# Mutating a helical minibinder against primosomal replication protein N

The starting design is a 67-residue minibinder that lays two helices against primosomal replication protein N from Betaproteobacteria. All structures here, and the effect of each mutation on binding, are computed predictions rather than measurements.

Target sequence: MQNRLVLTVTVDREDALRYTPAGLPVVEMWLKHQSRQSAGGFERDVACDIQAVWVGEEAKKHAGKLAGRVMNVTGFLSQRSLRNPRLVLNIEYVEFVKG

Starting binder: SMNMEYSPRAKSVMAQAISAAQQLRDRAKEKGASEKELQGYVAWGLEQVEEIKQEYEEEQREAEQQQ

In silico complex, binder last:
């Protein structure tokens, strides 16, 4: 079954880099999306916020430097935790957007 | 006493955590991540499961205190 989200986002907030016990780097962040979409012959402004997690050595390379950046992200959605059903985007790919 | 039967919801969230870590591991492998990093994804999935177990156990304790 498919679970794939592709989104252009701005990084609103970035938590401090942390490591799992095994040493895997983990960067957690809040992403903001705003765009104008066309549906049913009408244009609509859309906006959403989503928590995201980016793990691994690739994420470590950018840790501490993400706030305010614009990126195209691809990943999949899951529940934050057992007691927190908020959606989290698990980032698989990042492409930074130059101005 | 130390055997906990987890609810279907808790089991589902645990399975989701393992599947998520495995999917991220697979993508990292495609990008040439080291074996050490790949093992880190496996460990991370297991850490998430342990956190979910602790959340569930805390819920059970809270429910018992409200009886």
């Amino acid at each position: 079954m498919q679970n794939r989200l592709v989104l252009t986002v701005t990084v609103d907030r970035e938590d401090a880099l942390r490591y799992t016990p095994a040493g895997l780097p983990v960067v957690e962040m809040w992403l903001k999306h705003q765009s104008r979409q066309s549906a049913g012959g009408f244009e609509r402004d859309v906006a959403c916020d989503i928590q995201a997690v980016w793990v691994g050595e690739e994420a470590k390379k950018h840790a501490g430097k993400l706030a305010g950046r614009v990126m195209n992200v691809t990943g999949f959605l899951s529940q934050r935790s057992l007691r927190n059903p908020r959606l989290v985007l698990n980032i698989e790919y990042v492409e930074f957007v130059k101005g | 006493s130390m055997n906990m039967e987890y609810s279907p919801r808790a089991k589902s969230v645990m399975a989701q955590a393992i599947s998520a870590a495995q999917q991220l591991r697979d993508r990292a492998k495609e990008k040439g991540a080291s074996e050490k990093e790949l093992q880190g994804y496996v460990a991370w999935g297991l850490e998430q499961v342990e956190e979910i177990k602790q959340e569930y156990e805390e819920e059970q304790r809270e429910a018992e205190q409200q009886q």

The binder's first helix runs from the target's Leu82, in a loop, past Phe76 to Glu92 and Tyr93, all three on strands. The second helix sets its Tyr41 and Trp44 against the target's Leu24 and Val55, then continues to Leu82 and Arg83. Each trial mutates the best design so far, called the parent, and is compared with it.

## 1. Lysine in place of Arg25

The binder's Arg25, in the first helix, makes no consistent contact with the target. Introducing lysine leaves the predicted affinity about the same. The lysine is no more involved, and it keeps the positive charge, so the interface probably sees little difference. The starting design remains the parent.

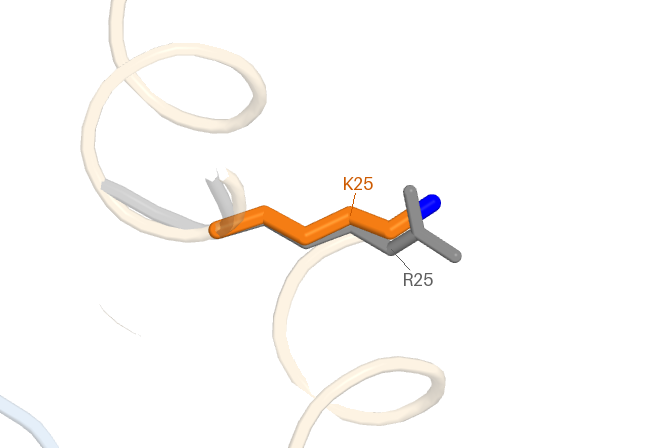
Lysine in place of Arg25, with no target residue near enough to draw; in the close-ups, old side chains are gray, new ones orange and target residues blue. The close-ups each come from a single predicted structure, whose polar contacts are dashed; the description keeps to bonds found in a majority of the models.

## 2. Serine in place of Ala20, methionine in place of Glu59

The binder's Ala20 rests on the target's Phe76, while its Glu59, in the second helix, lies against the target's Arg83 and forms a salt bridge with it. Predicted binding with the two mutations improves, and both are carried forward.

Ser20 still rests on Phe76. Met59 gives up the salt bridge but now touches Leu82 as well as Arg83. A flexible, nonpolar side chain plausibly suits a leucine and the hydrocarbon stem of an arginine, but since the mutations arrive together, neither can be given the credit.

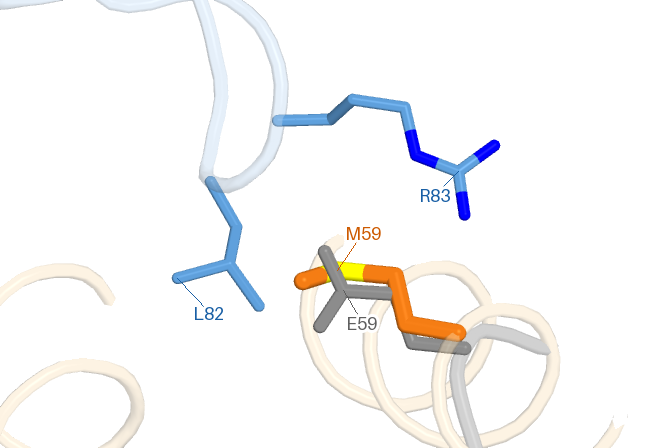
Methionine in place of Glu59, beside the target's Leu82 and Arg83.

## 3. Aspartate in place of Glu47

Glu47, in the binder's second helix, leans on the target's Pro21. The binder with aspartate is predicted to be comparable to the parent. Shorter by one carbon, the new side chain only grazes the proline, which suggests that this contact contributes little. Glu47 stays.

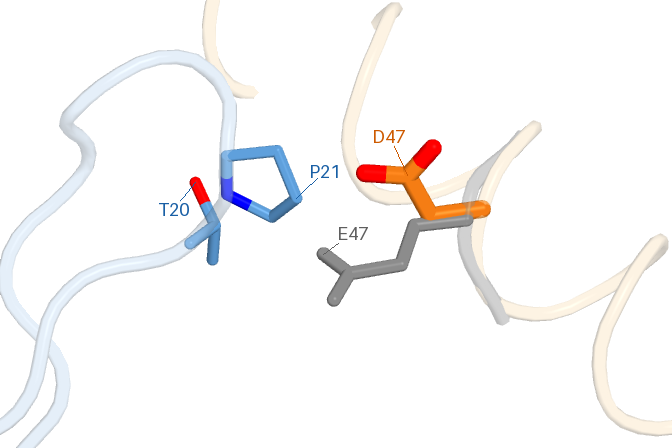
Aspartate in place of Glu47, near the target's Thr20 and Pro21.

## 4. Alanine in place of Gly40

Gly40, in the binder's second helix, scarcely reaches the target's Ala22 and Leu24. The alanine variant gains predicted affinity and becomes the parent.

Its methyl group settles against the target's Leu24. Elsewhere, the binder's Arg9 stops packing against the target's Leu82, and its Glu37 against Gly56. The likely benefit is added nonpolar contact where glycine offers no side chain, perhaps helped by alanine's greater preference for helices.

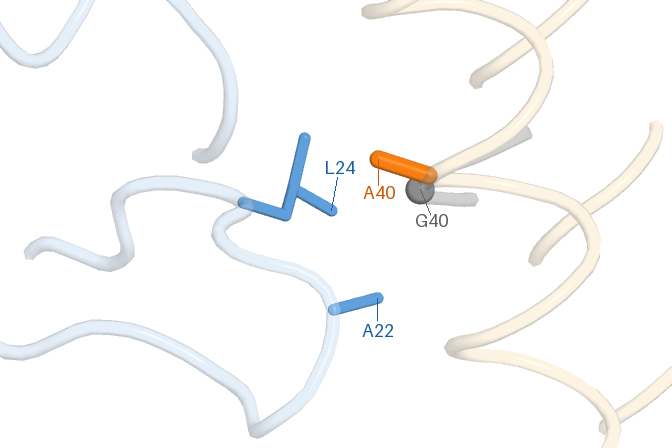
Alanine in place of Gly40, facing the target's Ala22 and Leu24.

## 5. Arginine in place of Gln23

Gln23, in the binder's first helix, lies against the target's Phe76 and Glu92 and hydrogen-bonds to the glutamate. With arginine in place, predicted binding rises, and the mutation joins the parent.

Arg23 keeps the packing, forms a salt bridge with Glu92 and reaches a hydrogen bond to the backbone of the target's Asn3. Arginine seems well matched to this spot, with a long stem to lie along the aromatic ring and a positive tip to meet the acid.

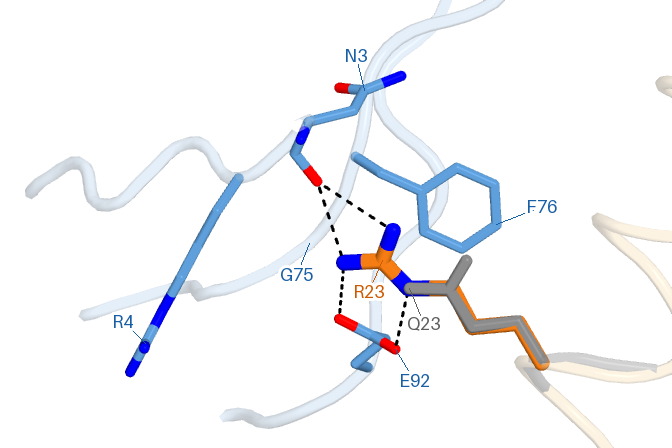
Arginine in place of Gln23, among the target's Asn3, Arg4, Phe76 and Glu92.

## 6. Glutamate in place of Lys31

The binder's Lys31, late in the first helix, forms a salt bridge with the target's Glu58, hydrogen-bonds to the backbone of Glu92 and rests on Tyr93. Introducing glutamate decreases the predicted affinity, so the lysine stays.

Glu31 retains only a glancing touch on Tyr93. Its neighbors on the binder suffer too: Arg27 loses its salt bridge to Glu92, and both Arg27 and Glu30 lose their hydrogen bonds to Tyr93. A negative charge facing an acidic patch probably unsettles this whole end of the helix.

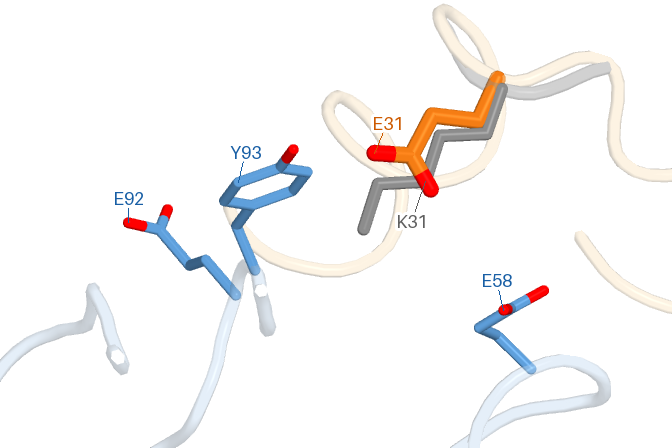
Glutamate in place of Lys31, with the target's Glu58, Glu92 and Tyr93.

## 7. Valine in place of Ala10

Ala10, early in the binder's first helix, touches the target's Leu82. Predicted binding with valine holds roughly steady. Val10 meets the same leucine, while the binder's Arg9 loses its hydrogen bond to that residue's backbone. There appears to be room for the extra bulk but no net reward, and the parent keeps alanine.

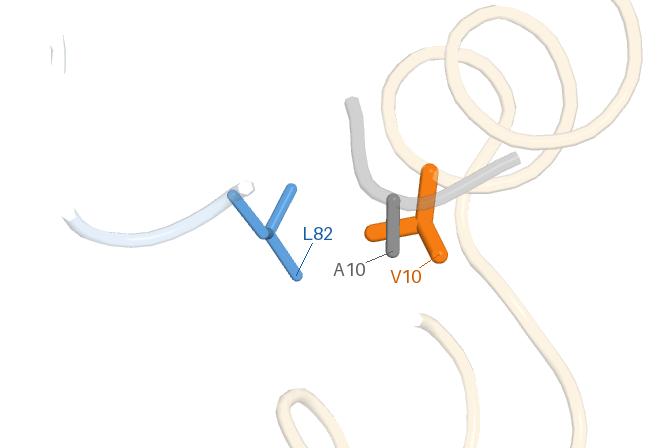
Valine in place of Ala10, against the target's Leu82.

## 8. Lysine in place of Arg9, aspartate in place of Glu58

The binder's Arg9 lies against the target's Leu82 and hydrogen-bonds to its backbone. The binder's Glu58, in the second helix, only brushes the target's Arg83. With both mutations, the design is predicted to bind about as well as the parent.

Lys9 loses the hydrogen bond and just skims the target's Gln79 and Leu82, while Asp58 stays marginal. Arg9's contacts look dispensable, although the paired change could hide offsetting effects. Neither mutation is kept.

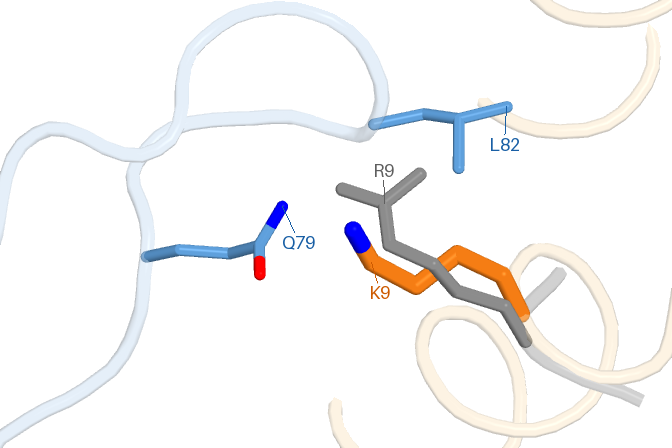
Lysine in place of Arg9, near the target's Gln79 and Leu82.

## 9. Glutamine in place of Glu55

Glu55, in the binder's second helix, hydrogen-bonds to the target's Ser81 and to the backbone of Leu82 and Arg83, and packs against those last two residues. The glutamine variant roughly keeps its predicted affinity, and the parent is unchanged.

Gln55 preserves the backbone hydrogen bonds and the packing on Leu82, but loses the Ser81 bond and the packing on Arg83. Elsewhere, the binder's Arg9 gains a hydrogen bond to the target's Gln79, and its Gln16 meets Ser78. Negative charge does not seem necessary at position 55.

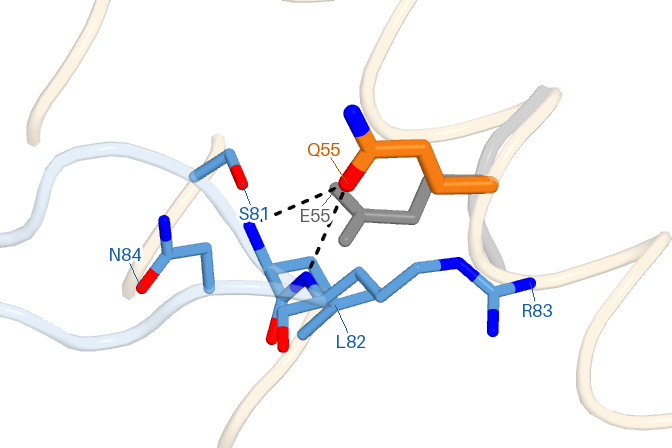
Glutamine in place of Glu55, along the target's Ser81, Leu82, Arg83 and Asn84.

## 10. Proline in place of Ala40

The binder's Ala40 sits against the target's Leu24. With proline in place, predicted binding stays about level, and alanine is retained.

Pro40 touches the target's Ala22 as well as Leu24. However, the binder's Glu37 and Tyr41 lose their hydrogen bonds to the backbone of the target's Glu57 and Val55, and Glu37 ends up near the like charge of Glu57. Proline tends to distort helices, so the added packing may be offset by a local shift.

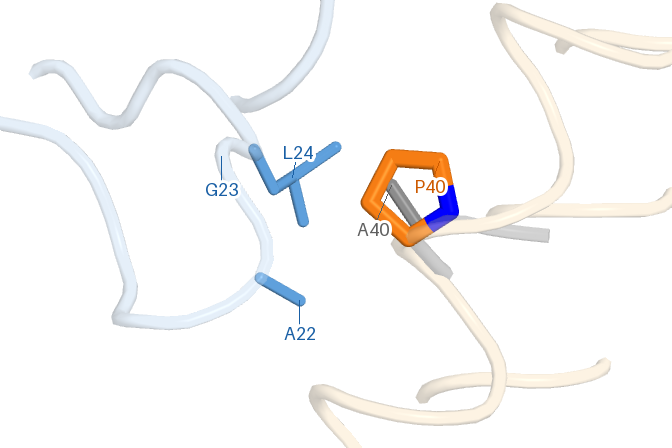
Proline in place of Ala40, beside the target's Ala22, Gly23 and Leu24.

## 11. Phenylalanine in place of Glu30

Glu30, in the binder's first helix, hydrogen-bonds to the target's Tyr93. Introducing phenylalanine lowers the predicted affinity, and the mutation is dropped.

The ring finds no lasting contact with the target. The binder's Arg27 also loses its salt bridge to Glu92, and Lys31 its packing on Tyr93, although Arg9 gains a hydrogen bond to the target's Gln79. Glu30 may both engage the tyrosine and help position its positive neighbors, jobs for which phenylalanine lacks the polar groups.

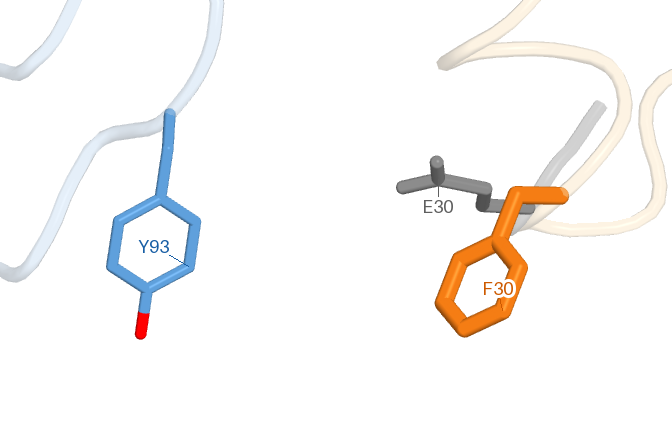
Phenylalanine in place of Glu30, near the target's Tyr93.

## 12. Glutamine in place of Glu37

Glu37, early in the binder's second helix, rests against the target's Glu57 and hydrogen-bonds to its backbone. Predicted binding with glutamine holds at about the parent's level, so Glu37 stays.

Gln37 hardly meets Glu57. The binder's Tyr41 loses its hydrogen bond to the target's Val55 backbone, while its Gln16 gains contact with Ser78. Removing a negative charge near another acid may compensate for the lost bonds, or they may simply matter little.

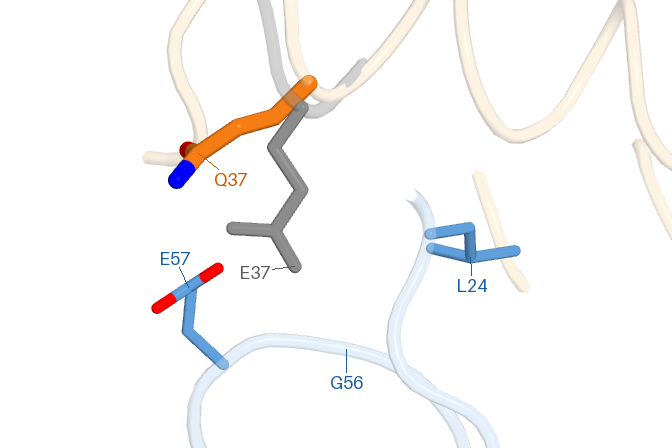
Glutamine in place of Glu37, with the target's Leu24, Gly56 and Glu57.

## 13. Aspartate in place of Glu55

In the parent, Glu55 still hydrogen-bonds along the target's loop from Ser81 to Arg83 and packs against Leu82 and Arg83. The binder with aspartate is a comparable hit in the predictions, and the mutation is not adopted.

The shorter Asp55 loses all those hydrogen bonds and keeps only the contact with Leu82. Taken with the glutamine result, this suggests that the bonds add little net benefit, perhaps because water can satisfy the loop just as well.

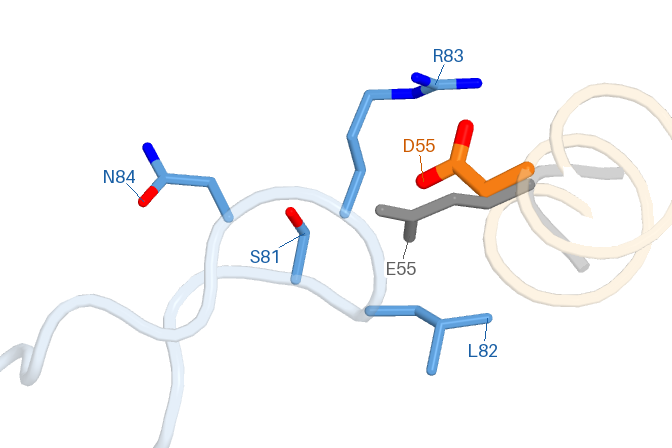
Aspartate in place of Glu55, beside the target's Ser81, Leu82, Arg83 and Asn84.

## 14. Aspartate in place of Glu47

This mutation returns on a parent that now carries Ala40 and Arg23, with Glu47 still leaning on the target's Pro21. The aspartate variant keeps about the same predicted affinity. Again the side chain falls almost out of reach of the proline, supporting the idea that this contact is peripheral. The parent keeps glutamate.

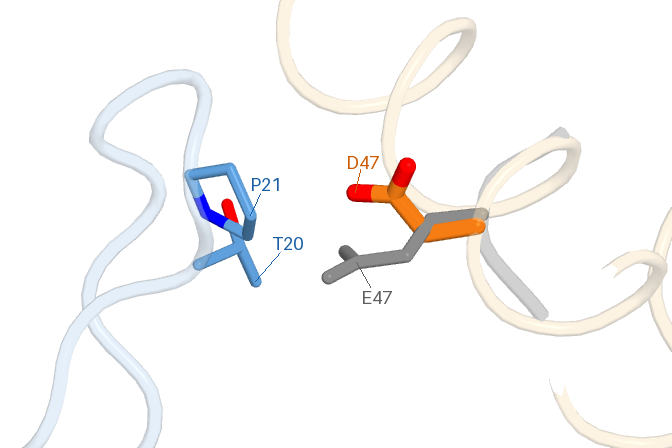
Aspartate in place of Glu47, next to the target's Thr20 and Pro21.

## 15. Methionine in place of Arg27

Arg27, in the binder's first helix, lies across the target's Glu92 and Tyr93, forming a salt bridge with the first and a hydrogen bond with the second. With methionine in place, predicted binding falls, and arginine stays.

Met27 packs against both residues but makes neither polar interaction. The binder also loses Glu30's hydrogen bond to Tyr93, Lys31's packing on that ring and Tyr41's hydrogen bond to the target's Val55 backbone. The cost may come from this wider disturbance rather than from position 27 alone.

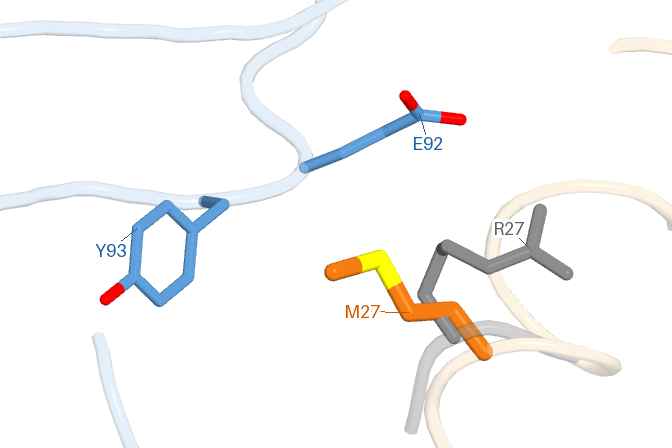
Methionine in place of Arg27, against the target's Glu92 and Tyr93.

## 16. Histidine in place of Tyr56

Tyr56, in the binder's second helix, packs against the target's Leu82. Introducing histidine leaves the predicted affinity essentially unchanged. The smaller ring still meets the leucine, so either flat side chain seems to cover it adequately. The parent retains tyrosine.

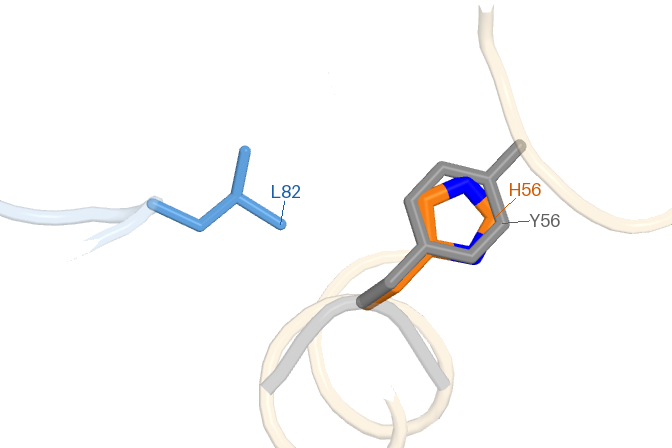
Histidine in place of Tyr56, beside the target's Leu82.

## 17. Tyrosine in place of Arg23

The binder's Arg23 packs against the target's Phe76 and Glu92, with a salt bridge to Glu92 and a hydrogen bond to the Asn3 backbone. Predicted binding with tyrosine worsens, so Arg23 remains.

Tyr23 keeps the packing and hydrogen-bonds to the target's Arg4 and Glu92, but the salt bridge and the Asn3 bond are gone. The binder's Arg27 also loses hold of Tyr93, and its Val13 of Leu82, while Arg9 gains a hydrogen bond to Gln79. Like glutamine before it, this neutral hydrogen-bond donor appears to suit Glu92 less well than a positive charge does.

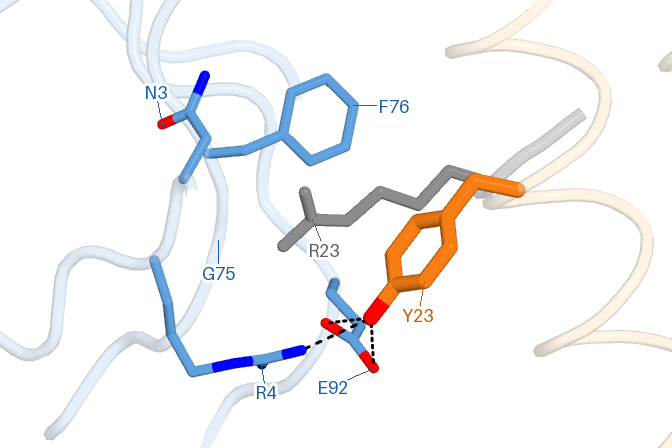
Tyrosine in place of Arg23, among the target's Asn3, Arg4, Phe76 and Glu92.

## 18. Valine in place of Arg27

The binder's Arg27 spans the target's Glu92 and Tyr93, with its salt bridge to one and hydrogen bond to the other. The binder with valine is predicted to be about as strong as the parent, which stays as it is.

Like methionine, Val27 keeps the packing and loses both polar interactions, so their loss alone cannot explain the methionine result. This time the surrounding contacts survive. That may be what matters, though the contacts do not reveal why valine spares them.

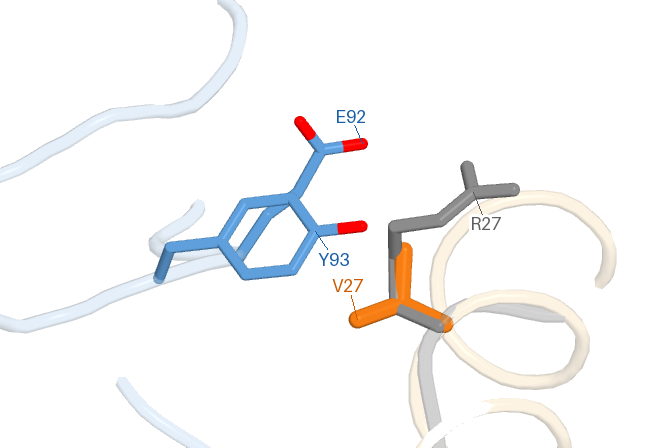
Valine in place of Arg27, against the target's Glu92 and Tyr93.

## The final design

The best design overall is the one made in trial 5, carrying Ser20, Arg23, Ala40 and Met59. It is predicted to bind far better than the starting design, and its interface is modelled with confidence.

Final binder: SMNMEYSPRAKSVMAQAISSAQRLRDRAKEKGASEKELQAYVAWGLEQVEEIKQEYEEMQREAEQQQ

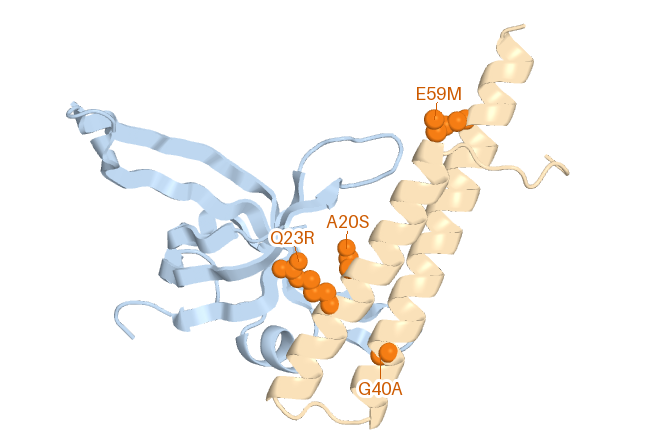
The whole final complex, with the target pale blue, the binder pale orange and the side chains that differ from the start as orange spheres.

## What this target wants from a binder

Around the target's Glu92, Tyr93 and Glu58, the predictions favor a charged network: arginine at binder position 23, lysine at 31 and glutamate at 30. They disfavor an acid at 31 and the aromatic rings tried at 23 and 30. Position 27 can be arginine or valine, whereas methionine fares worse and disturbs neighboring contacts.

Against the target's Leu24, they favor a small nonpolar side chain at binder position 40, with alanine ahead of glycine and proline offering nothing further. The binder's Tyr41 and Trp44 cover that same patch, and its Leu24 packs on the target's Phe76 and Glu92, though these three are untested.

The target's Leu82 is surrounded by the binder's Ala10, Val13, Ile52, Tyr56 and Met59, a largely nonpolar pocket that tolerates valine at 10 and histidine at 56. Methionine at 59 is favored as a pair with serine at 20, which rests on Phe76. Binder positions 9, 25, 37, 47, 55 and 58 accept conservative changes with little predicted effect, even where hydrogen bonds disappear.